# Fitting a minibinder to a YbjN domain protein

A lone tyrosine marks one end of the binding site on this target, a YbjN domain-containing protein from Corynebacterium. The site runs along a helix bearing several leucines and takes in neighboring loops.

Target sequence: MRAINLARVATAFKNIGVETELDSNQLNIIQLRVPIAASVESGQLLVLAADWDLELDNTPELQRDLFFRINDFHRKYTRIKIAMDTENEHAVLSFFDVISCHPGLSDSLLELTLQSSLGGLIHAAYELSSQIPGADVSPAPTTEWGGV

Starting binder, 82 residues: RRERREEEKEEAREEMKERLDENKERVKKELDEELEEAEDSDDDDEEVIRWLKSVIKNVDKFFEEFLEGWLFLLDLMYDDDD

Computed backbone of the complex, before any changes:
Amino acid sequence: MRAINLARVATAFKNIGVETELDSNQLNIIQLRVPIAASVESGQLLVLAADWDLELDNTPELQRDLFFRINDFHRKYTRIKIAMDTENEHAVLSFFDVISCHPGLSDSLLELTLQSSLGGLIHAAYELSSQIPGADVSPAPTTEWGGV
Amino acid sequence: RRERREEEKEEAREEMKERLDENKERVKKELDEELEEAEDSDDDDEEVIRWLKSVIKNVDKFFEEFLEGWLFLLDLMYDDDD
Repeated sequence: MRAINLARVATAFKNIGVETELDSNQLNIIQLRVPIAASVESGQLLVLAADWDLELDNTPELQRDLFFRINDFHRKYTRIKIAMDTENEHAVLSFFDVISCHPGLSDSLLELTLQSSLGGLIHAAYELSSQIPGADVSPAPTTEWGGV
Repeated sequence: RRERREEEKEEAREEMKERLDENKERVKKELDEELEEAEDSDDDDEEVIRWLKSVIKNVDKFFEEFLEGWLFLLDLMYDDDD
């Protein structure tokens, strides 16, 4: 088993049919307008993050409702973490999966890990978004959120 | 026009299913080889072998979960007027 790096992650994405674009030090998935990015931290942590725009005004009432729903989600699912941006005009939820890959992963284990993480992030985003009346279940374009 | 979008959606769904099925079979083969090498190695680690067996046991589940999520996103991309 070998240490991971961003180049290996990019190759693994290609092998599983996921198209990505390198931006700074992360890979952005571009194939389906899916707002998911992957990065490698300290050579040992694989991080996948998804930003999900609900297309709802970020009102205090909605933020309170989302806070309770996120807490309930964390009680049920222990691996995926959710954060809410309280300053954005639209309600945006950030989903994270942080994976320790010490001492490394084989190519096949890396591919399977990426698939498992992507599947988990997509299912988490759908499950939570579908519970919110009026929420848009479509993911936001990556370029919109990458405009920092 | 709608017929064209439905045809494009079904082609994209079928392409992804076919790609993932081929990829699943390749990954299963490669993991079986990794397990065999680990079992034959002088440096074999009982914990690594146990972990590989567990992963191999669950490969179909991992692929099914990923495919379901990916096809959901594909459908959303094509069904945006609902």

All structures and outcomes here come from computation, with no affinity measured. Each trial applies swaps to the reference, the best design so far. Swapped residues are the binder's, and the residues they touch are the target's. Binder positions 19–34 lie in its first helix and 48–77 in its second.

## Trial 1: E30I, L31M

E30 hydrogen-bonds to S108, and L31 rests against S108 and L109. What happens with isoleucine and methionine there?

Prediction: The modelled interaction gets much weaker, with no reliable placement of the binder. Isoleucine cannot make the side-chain hydrogen bond, which may contribute.

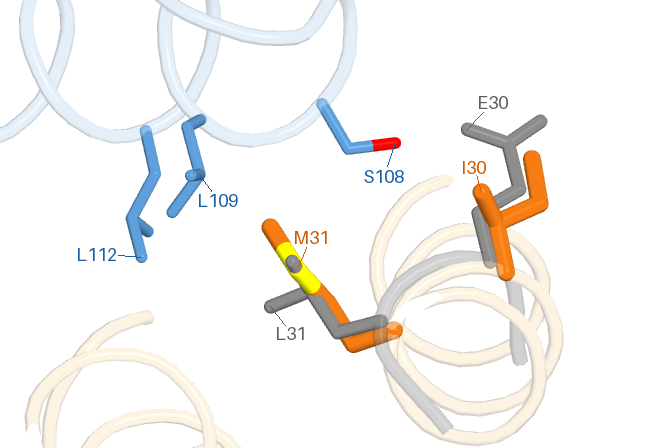
E30I and L31M on the earlier pose near S108 and L109, with old side chains gray, new ones orange and target residues blue. The close-ups each come from a single predicted structure, whose polar contacts are dashed; the description keeps to bonds found in a majority of the models.

## Trial 2: N23D, F63I

N23 grazes N15 and I16, while F63 lies against L112 and Q115. How do an added charge and a smaller hydrophobic residue fare?

Prediction: This is a poorer predicted binder, its position uncertain. Either swap could be responsible.

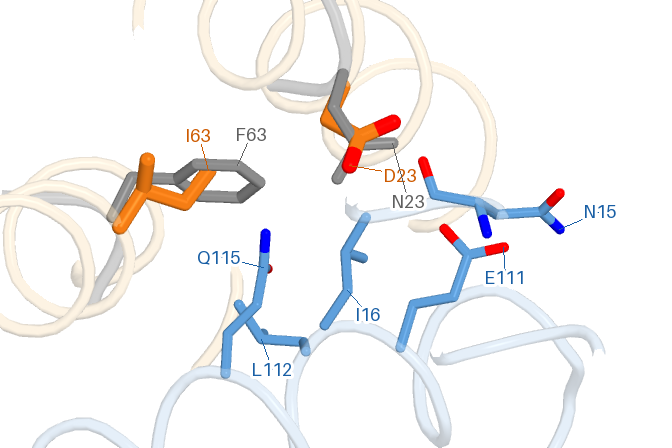
N23D and F63I near N15, I16, L112 and Q115.

## Trial 3: L20H, F66L, L73W

L20 brushes I16 and Q115, F66 meets Q115 and L118, and L73 nestles among L32, V34, W52, I122 and P139. What follows from moving the aromatic rings around?

Prediction: Predicted binding is far weaker, and no convincing complex emerges. Leucine may underfill position 66, or tryptophan may crowd position 73.

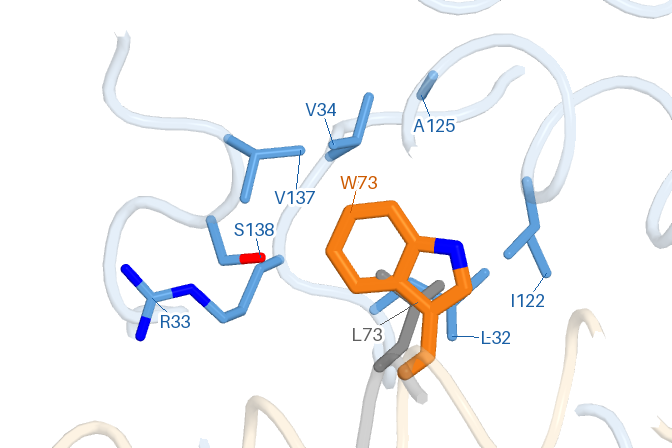
L73W near L32, V34 and I122.

## Trial 4: L20E, L31V, L74E

L20 skims I16 and Q115, L31 contacts S108 and L109, and L74 touches L32. How does replacing three leucines play out?

Prediction: The variant is expected to be a much weaker binder, with no settled pose. Two new charges and a shorter side chain plausibly erode hydrophobic packing.

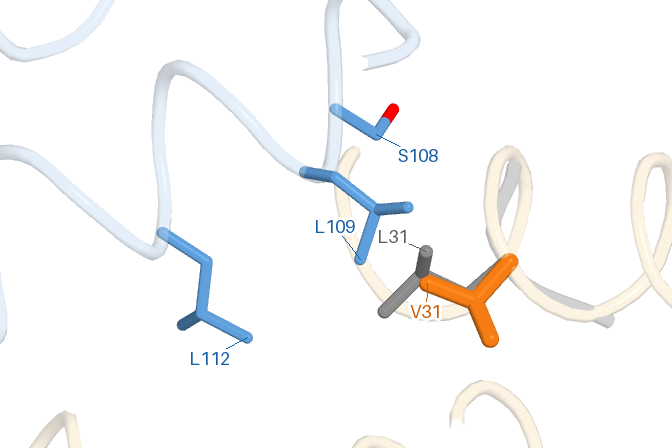
L31V on the earlier pose near S108 and L109.

## Trial 5: F66N, F72W

F66 sits against Q115 and L118, and F72 against Y126. What if one becomes polar and the other grows?

Prediction: The pair is predicted to impair binding severely, leaving the docking unresolved. Asparagine probably offers L118 too little nonpolar surface, though tryptophan may share the blame.

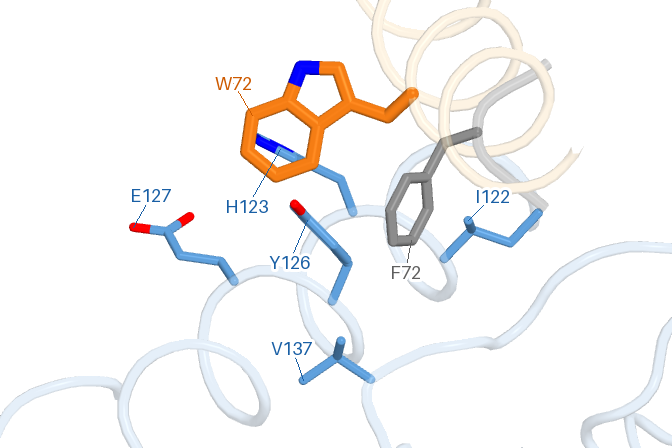
F72W near I122, H123 and Y126.

## Trial 6: E25K, E34D, L76A

E25 has no lasting target contact, E34 hydrogen-bonds to S106, and L76 grazes V137 through P139. What do a charge reversal and two shortenings do?

Prediction: The modelled interaction gets weaker and its geometry uncertain. Aspartate may fall short of S106.

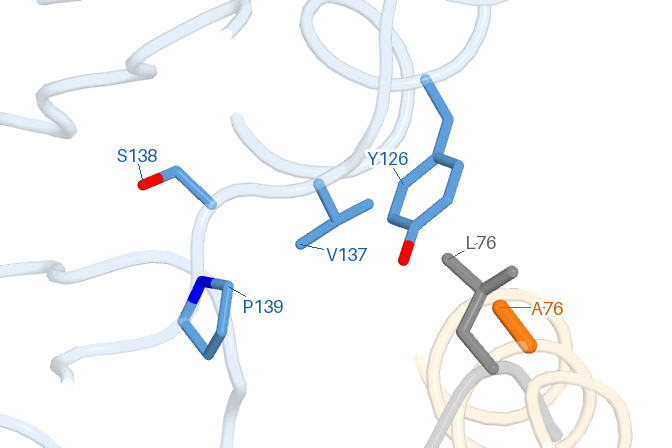
L76A near Y126, V137 and P139.

## Trial 7: F62Q, F63W, M77Q

F62 and F63 both cover L112, F63 also meets Q115, and M77 brushes Q31 and L32. How do two glutamines and a larger ring compare?

Prediction: Predicted binding is weaker, without a dependable pose. Tryptophan may be too bulky beside L112.

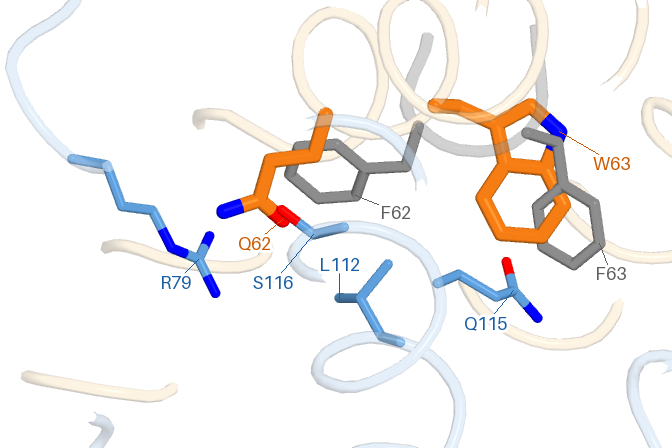
F62Q and F63W near L112, Q115 and S116.

## Trial 8: N23T, F63E, F66T

N23 lightly contacts N15 and I16, while F63 and F66 span L112, Q115 and L118. What is the effect of polar replacements?

Prediction: The result is a poorer predicted binder that cannot be placed reliably. Losing both rings likely leaves the target's leucines poorly covered.

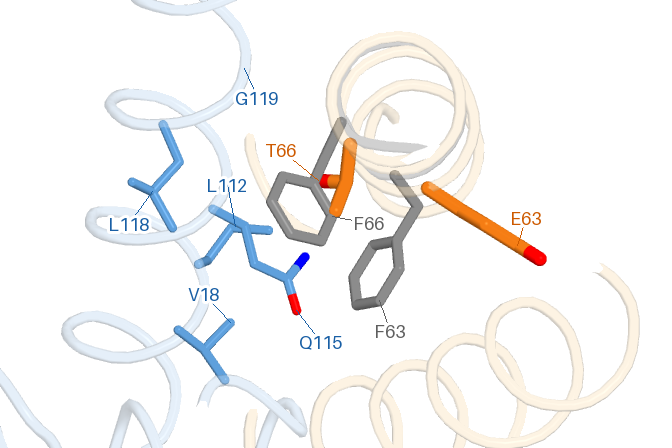
F63E and F66T on the earlier pose near L112, Q115 and L118.

## Trial 9: N23I, W51M, L52I

N23 skims N15 and I16, W51 leans on M1 and L109, and L52 also meets L109. How does this hydrophobic set perform?

Prediction: The modelled interaction gets far weaker, with no clear arrangement. Altered packing around L109 or the loss of the amide at 23 could explain it.

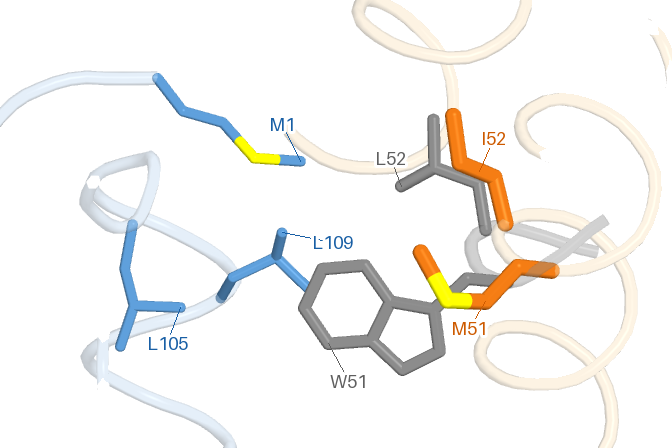
W51M and L52I on the earlier pose near M1 and L109.

## Trial 10: E65R, F66L

The backbone of E65 hydrogen-bonds to H123, and F66 contacts Q115 and L118. What do arginine and leucine bring?

Prediction: These swaps are predicted to impair binding greatly, and the pose is doubtful. Arginine keeps the backbone groups, so suspicion leans toward F66L, shared with trial 3.

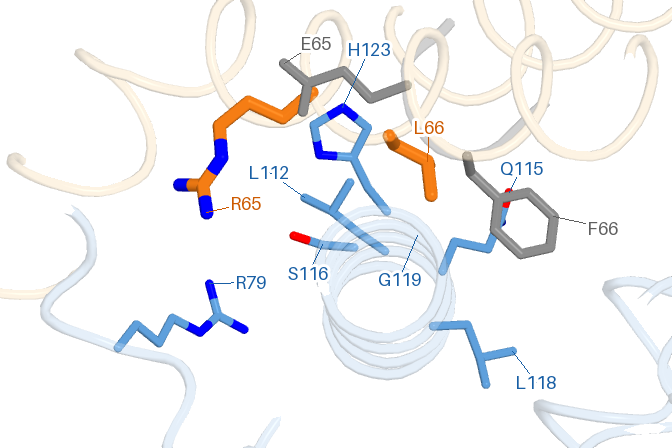
E65R and F66L near Q115, L118 and H123.

## Trial 11: V48Y, F63I

V48 just reaches M1, and F63 lies on L112 and Q115. What if the first grows and the second shrinks?

Prediction: This is a far better predicted binder and becomes the reference. Y48 grazes L109, and I63 keeps the L112 contact. The binder's M16, R19 and V59 gain packing against G17, I16 and L112 respectively, suggesting that the helices seat more closely. F63I also appears in trial 2, so its companion swap evidently matters.

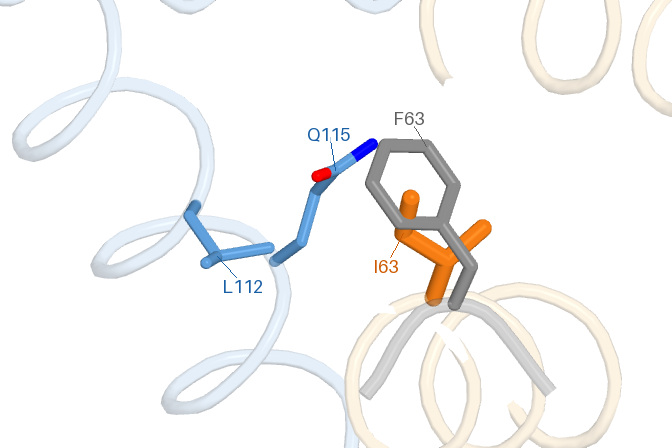
F63I near L112 and Q115.

## Trial 12: E30Q, F66V

E30 hydrogen-bonds to S108, and F66 rests on Q115 and L118. How do a neutral amide and a small branched residue fare?

Prediction: Predicted binding is much weaker, with no trustworthy pose. Glutamine can still hydrogen-bond, making the lost ring the likelier cause.

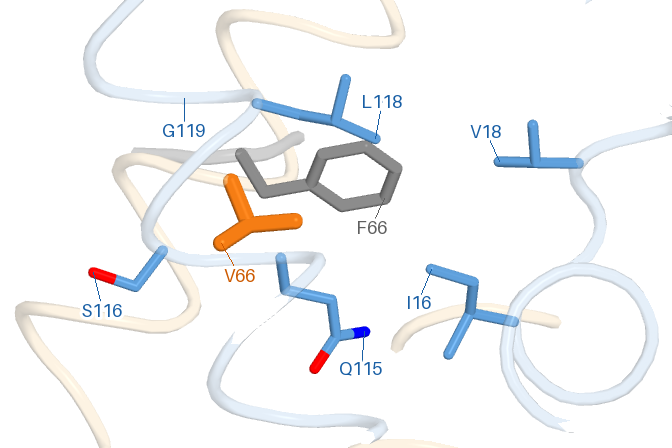
F66V on the earlier pose near Q115, L118 and G119.

## Trial 13: V27I, D45N, F72L

V27 brushes S108 and E111, D45 sits in a loop without steady target contact, and F72 meets Y126. What do these modest changes do?

Prediction: The variant is expected to be a stronger binder, and all three swaps carry forward. I27 now also grazes Q115, N45 stays clear, and L72 still meets Y126. Such similar contacts do not explain the gain.

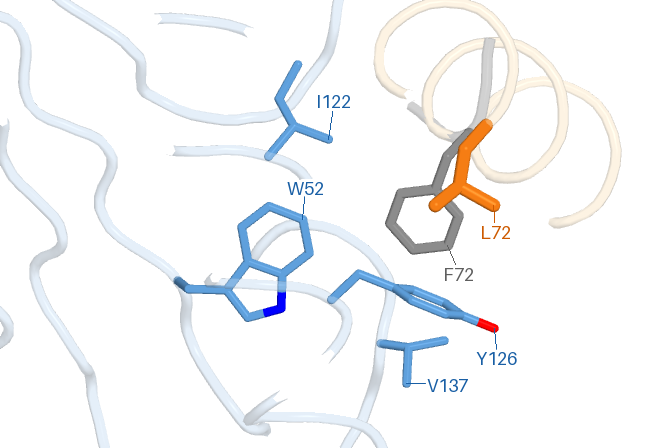
F72L near I122 and Y126.

## Trial 14: E65H, L73D

E65 bonds to H123 through its backbone, while L73 lies among L32, V34, W52 and I122. What happens with histidine and aspartate?

Prediction: The modelled interaction gets stronger, giving a new reference. H65 packs against G119 and H123 and adds a hydrogen bond to H123. D73 hydrogen-bonds to Y126 and to the backbone of R33 and V34, whose NH groups probably suit a carboxylate. The binder's R19 and N23 also gain hydrogen bonds, to the G17 backbone and Q115 respectively. Neither swap can be credited alone.

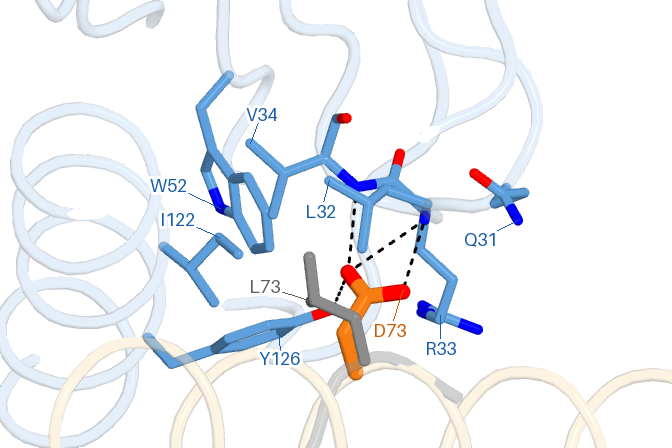
L73D near R33, V34 and Y126.

## Trial 15: R19L, F66L

R19 lies along I16 and G17, bonding to the latter's backbone, and F66 now covers Q115, L118, G119 and I122. How do two leucines compare?

Prediction: This is a much poorer predicted binder, with no assured placement. Leucine cannot supply arginine's hydrogen bond and may leave a gap over G119.

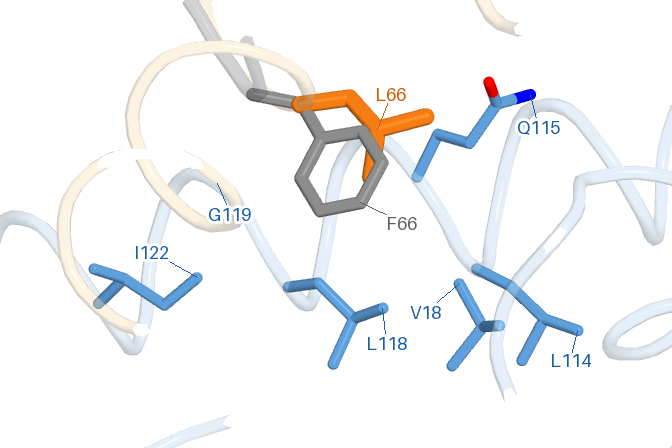
F66L on the earlier pose near L118, G119 and I122.

## Trial 16: R19Q, E30I

R19 hydrogen-bonds to the G17 backbone, and E30 to S108. What follows when both lose their charge?

Prediction: Predicted binding is far weaker and the pose undetermined. Glutamine may lack the reach, and E30I again removes a hydrogen-bonding group.

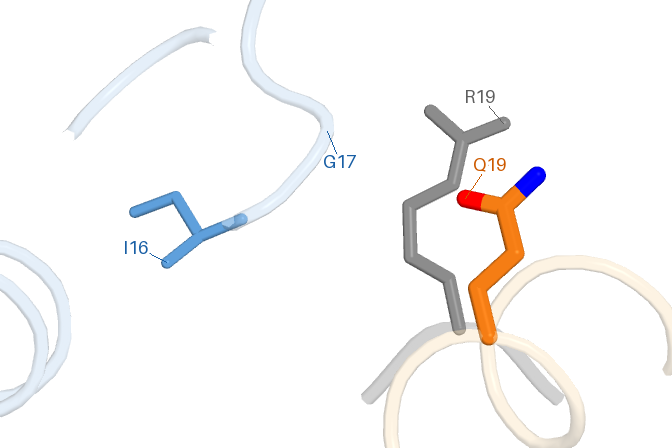
R19Q on the earlier pose near I16 and G17.

## Trial 17: I27T, V55M, F66T

I27 skims S108, E111, L112 and Q115, V55 grazes L109 and L112, and F66 covers Q115, L118, G119 and I122. What do two threonines and a methionine do?

Prediction: The set is predicted to impair binding heavily, with no credible docking. Every replacement of F66 accompanies a loss, implicating its ring, although none is tested alone.

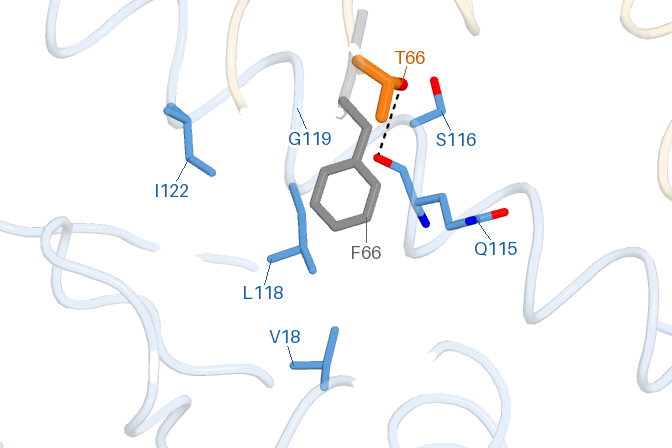
F66T near Q115, L118, G119 and I122.

## Trial 18: W51R, V55G, F62D

W51 rests on L109, V55 brushes L109 and L112, and F62 meets L112 and S116. What happens when all three hydrophobic side chains go?

Prediction: The variant is expected to be a stronger binder and takes over as the reference. R51 hydrogen-bonds to the backbone of S100 and H102, D62 hydrogen-bonds to S116, and G55 grazes L112. The binder's Y48 now packs against L109, and its E34 adds a bond to S108. New polar pairings plausibly outweigh the lost packing.

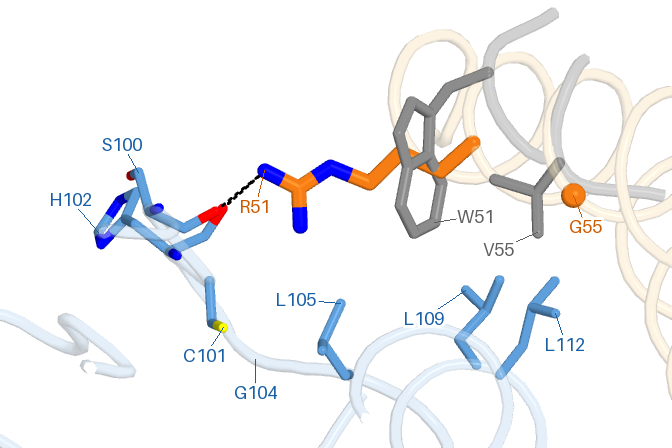
W51R and V55G near S100, H102 and L109, with the old binder laid onto the new pose.

## The resulting design

The best design combines the swaps from trials 11, 13, 14 and 18. It is a far better predicted binder than the start, with a confidently modelled interface.

Final sequence: RRERREEEKEEAREEMKERLDENKERIKKELDEELEEAEDSDDDNEEYIRRLKSGIKNVDKDIEHFLEGWLLDLDLMYDDDD

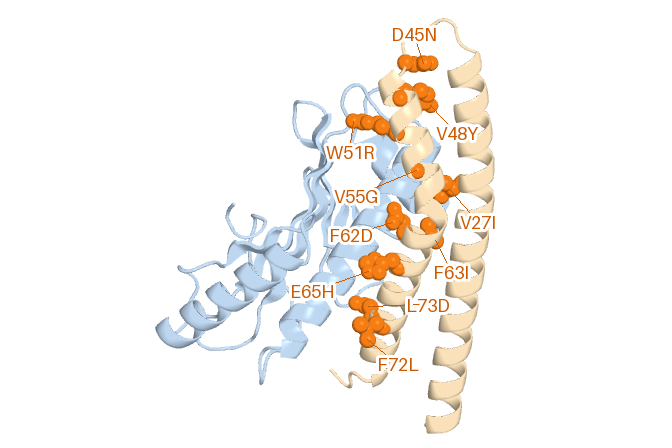
The final complex, with the target pale blue, the binder pale orange and changed side chains as orange spheres.

## What this target wants

The predictions favor a hydrophobic center, with binder L31, Y48 and L52 against target L109, and binder V59 and I63 against target L112. Binder F66 lies over target L118, G119 and I122, where the lack of a glycine side chain seems to leave room for a ring. Binder W70 and M77 cover target L32, and binder L72 meets target Y126.

Around that center, they favor well-placed polar side chains. Binder R19, R51 and D73 bond to the target's backbone, binder E30, E34 and D62 to its serines, and binder N23 and H65 to target Q115 and H123. Binder R26 and D80 form salt bridges with target E111 and R33.

Since swaps always come in groups, the cautions are inferences. The predictions argue against shrinking binder F66, replacing binder R19, N23, E30 or L31, and putting tryptophan at binder positions 63, 72 or 73.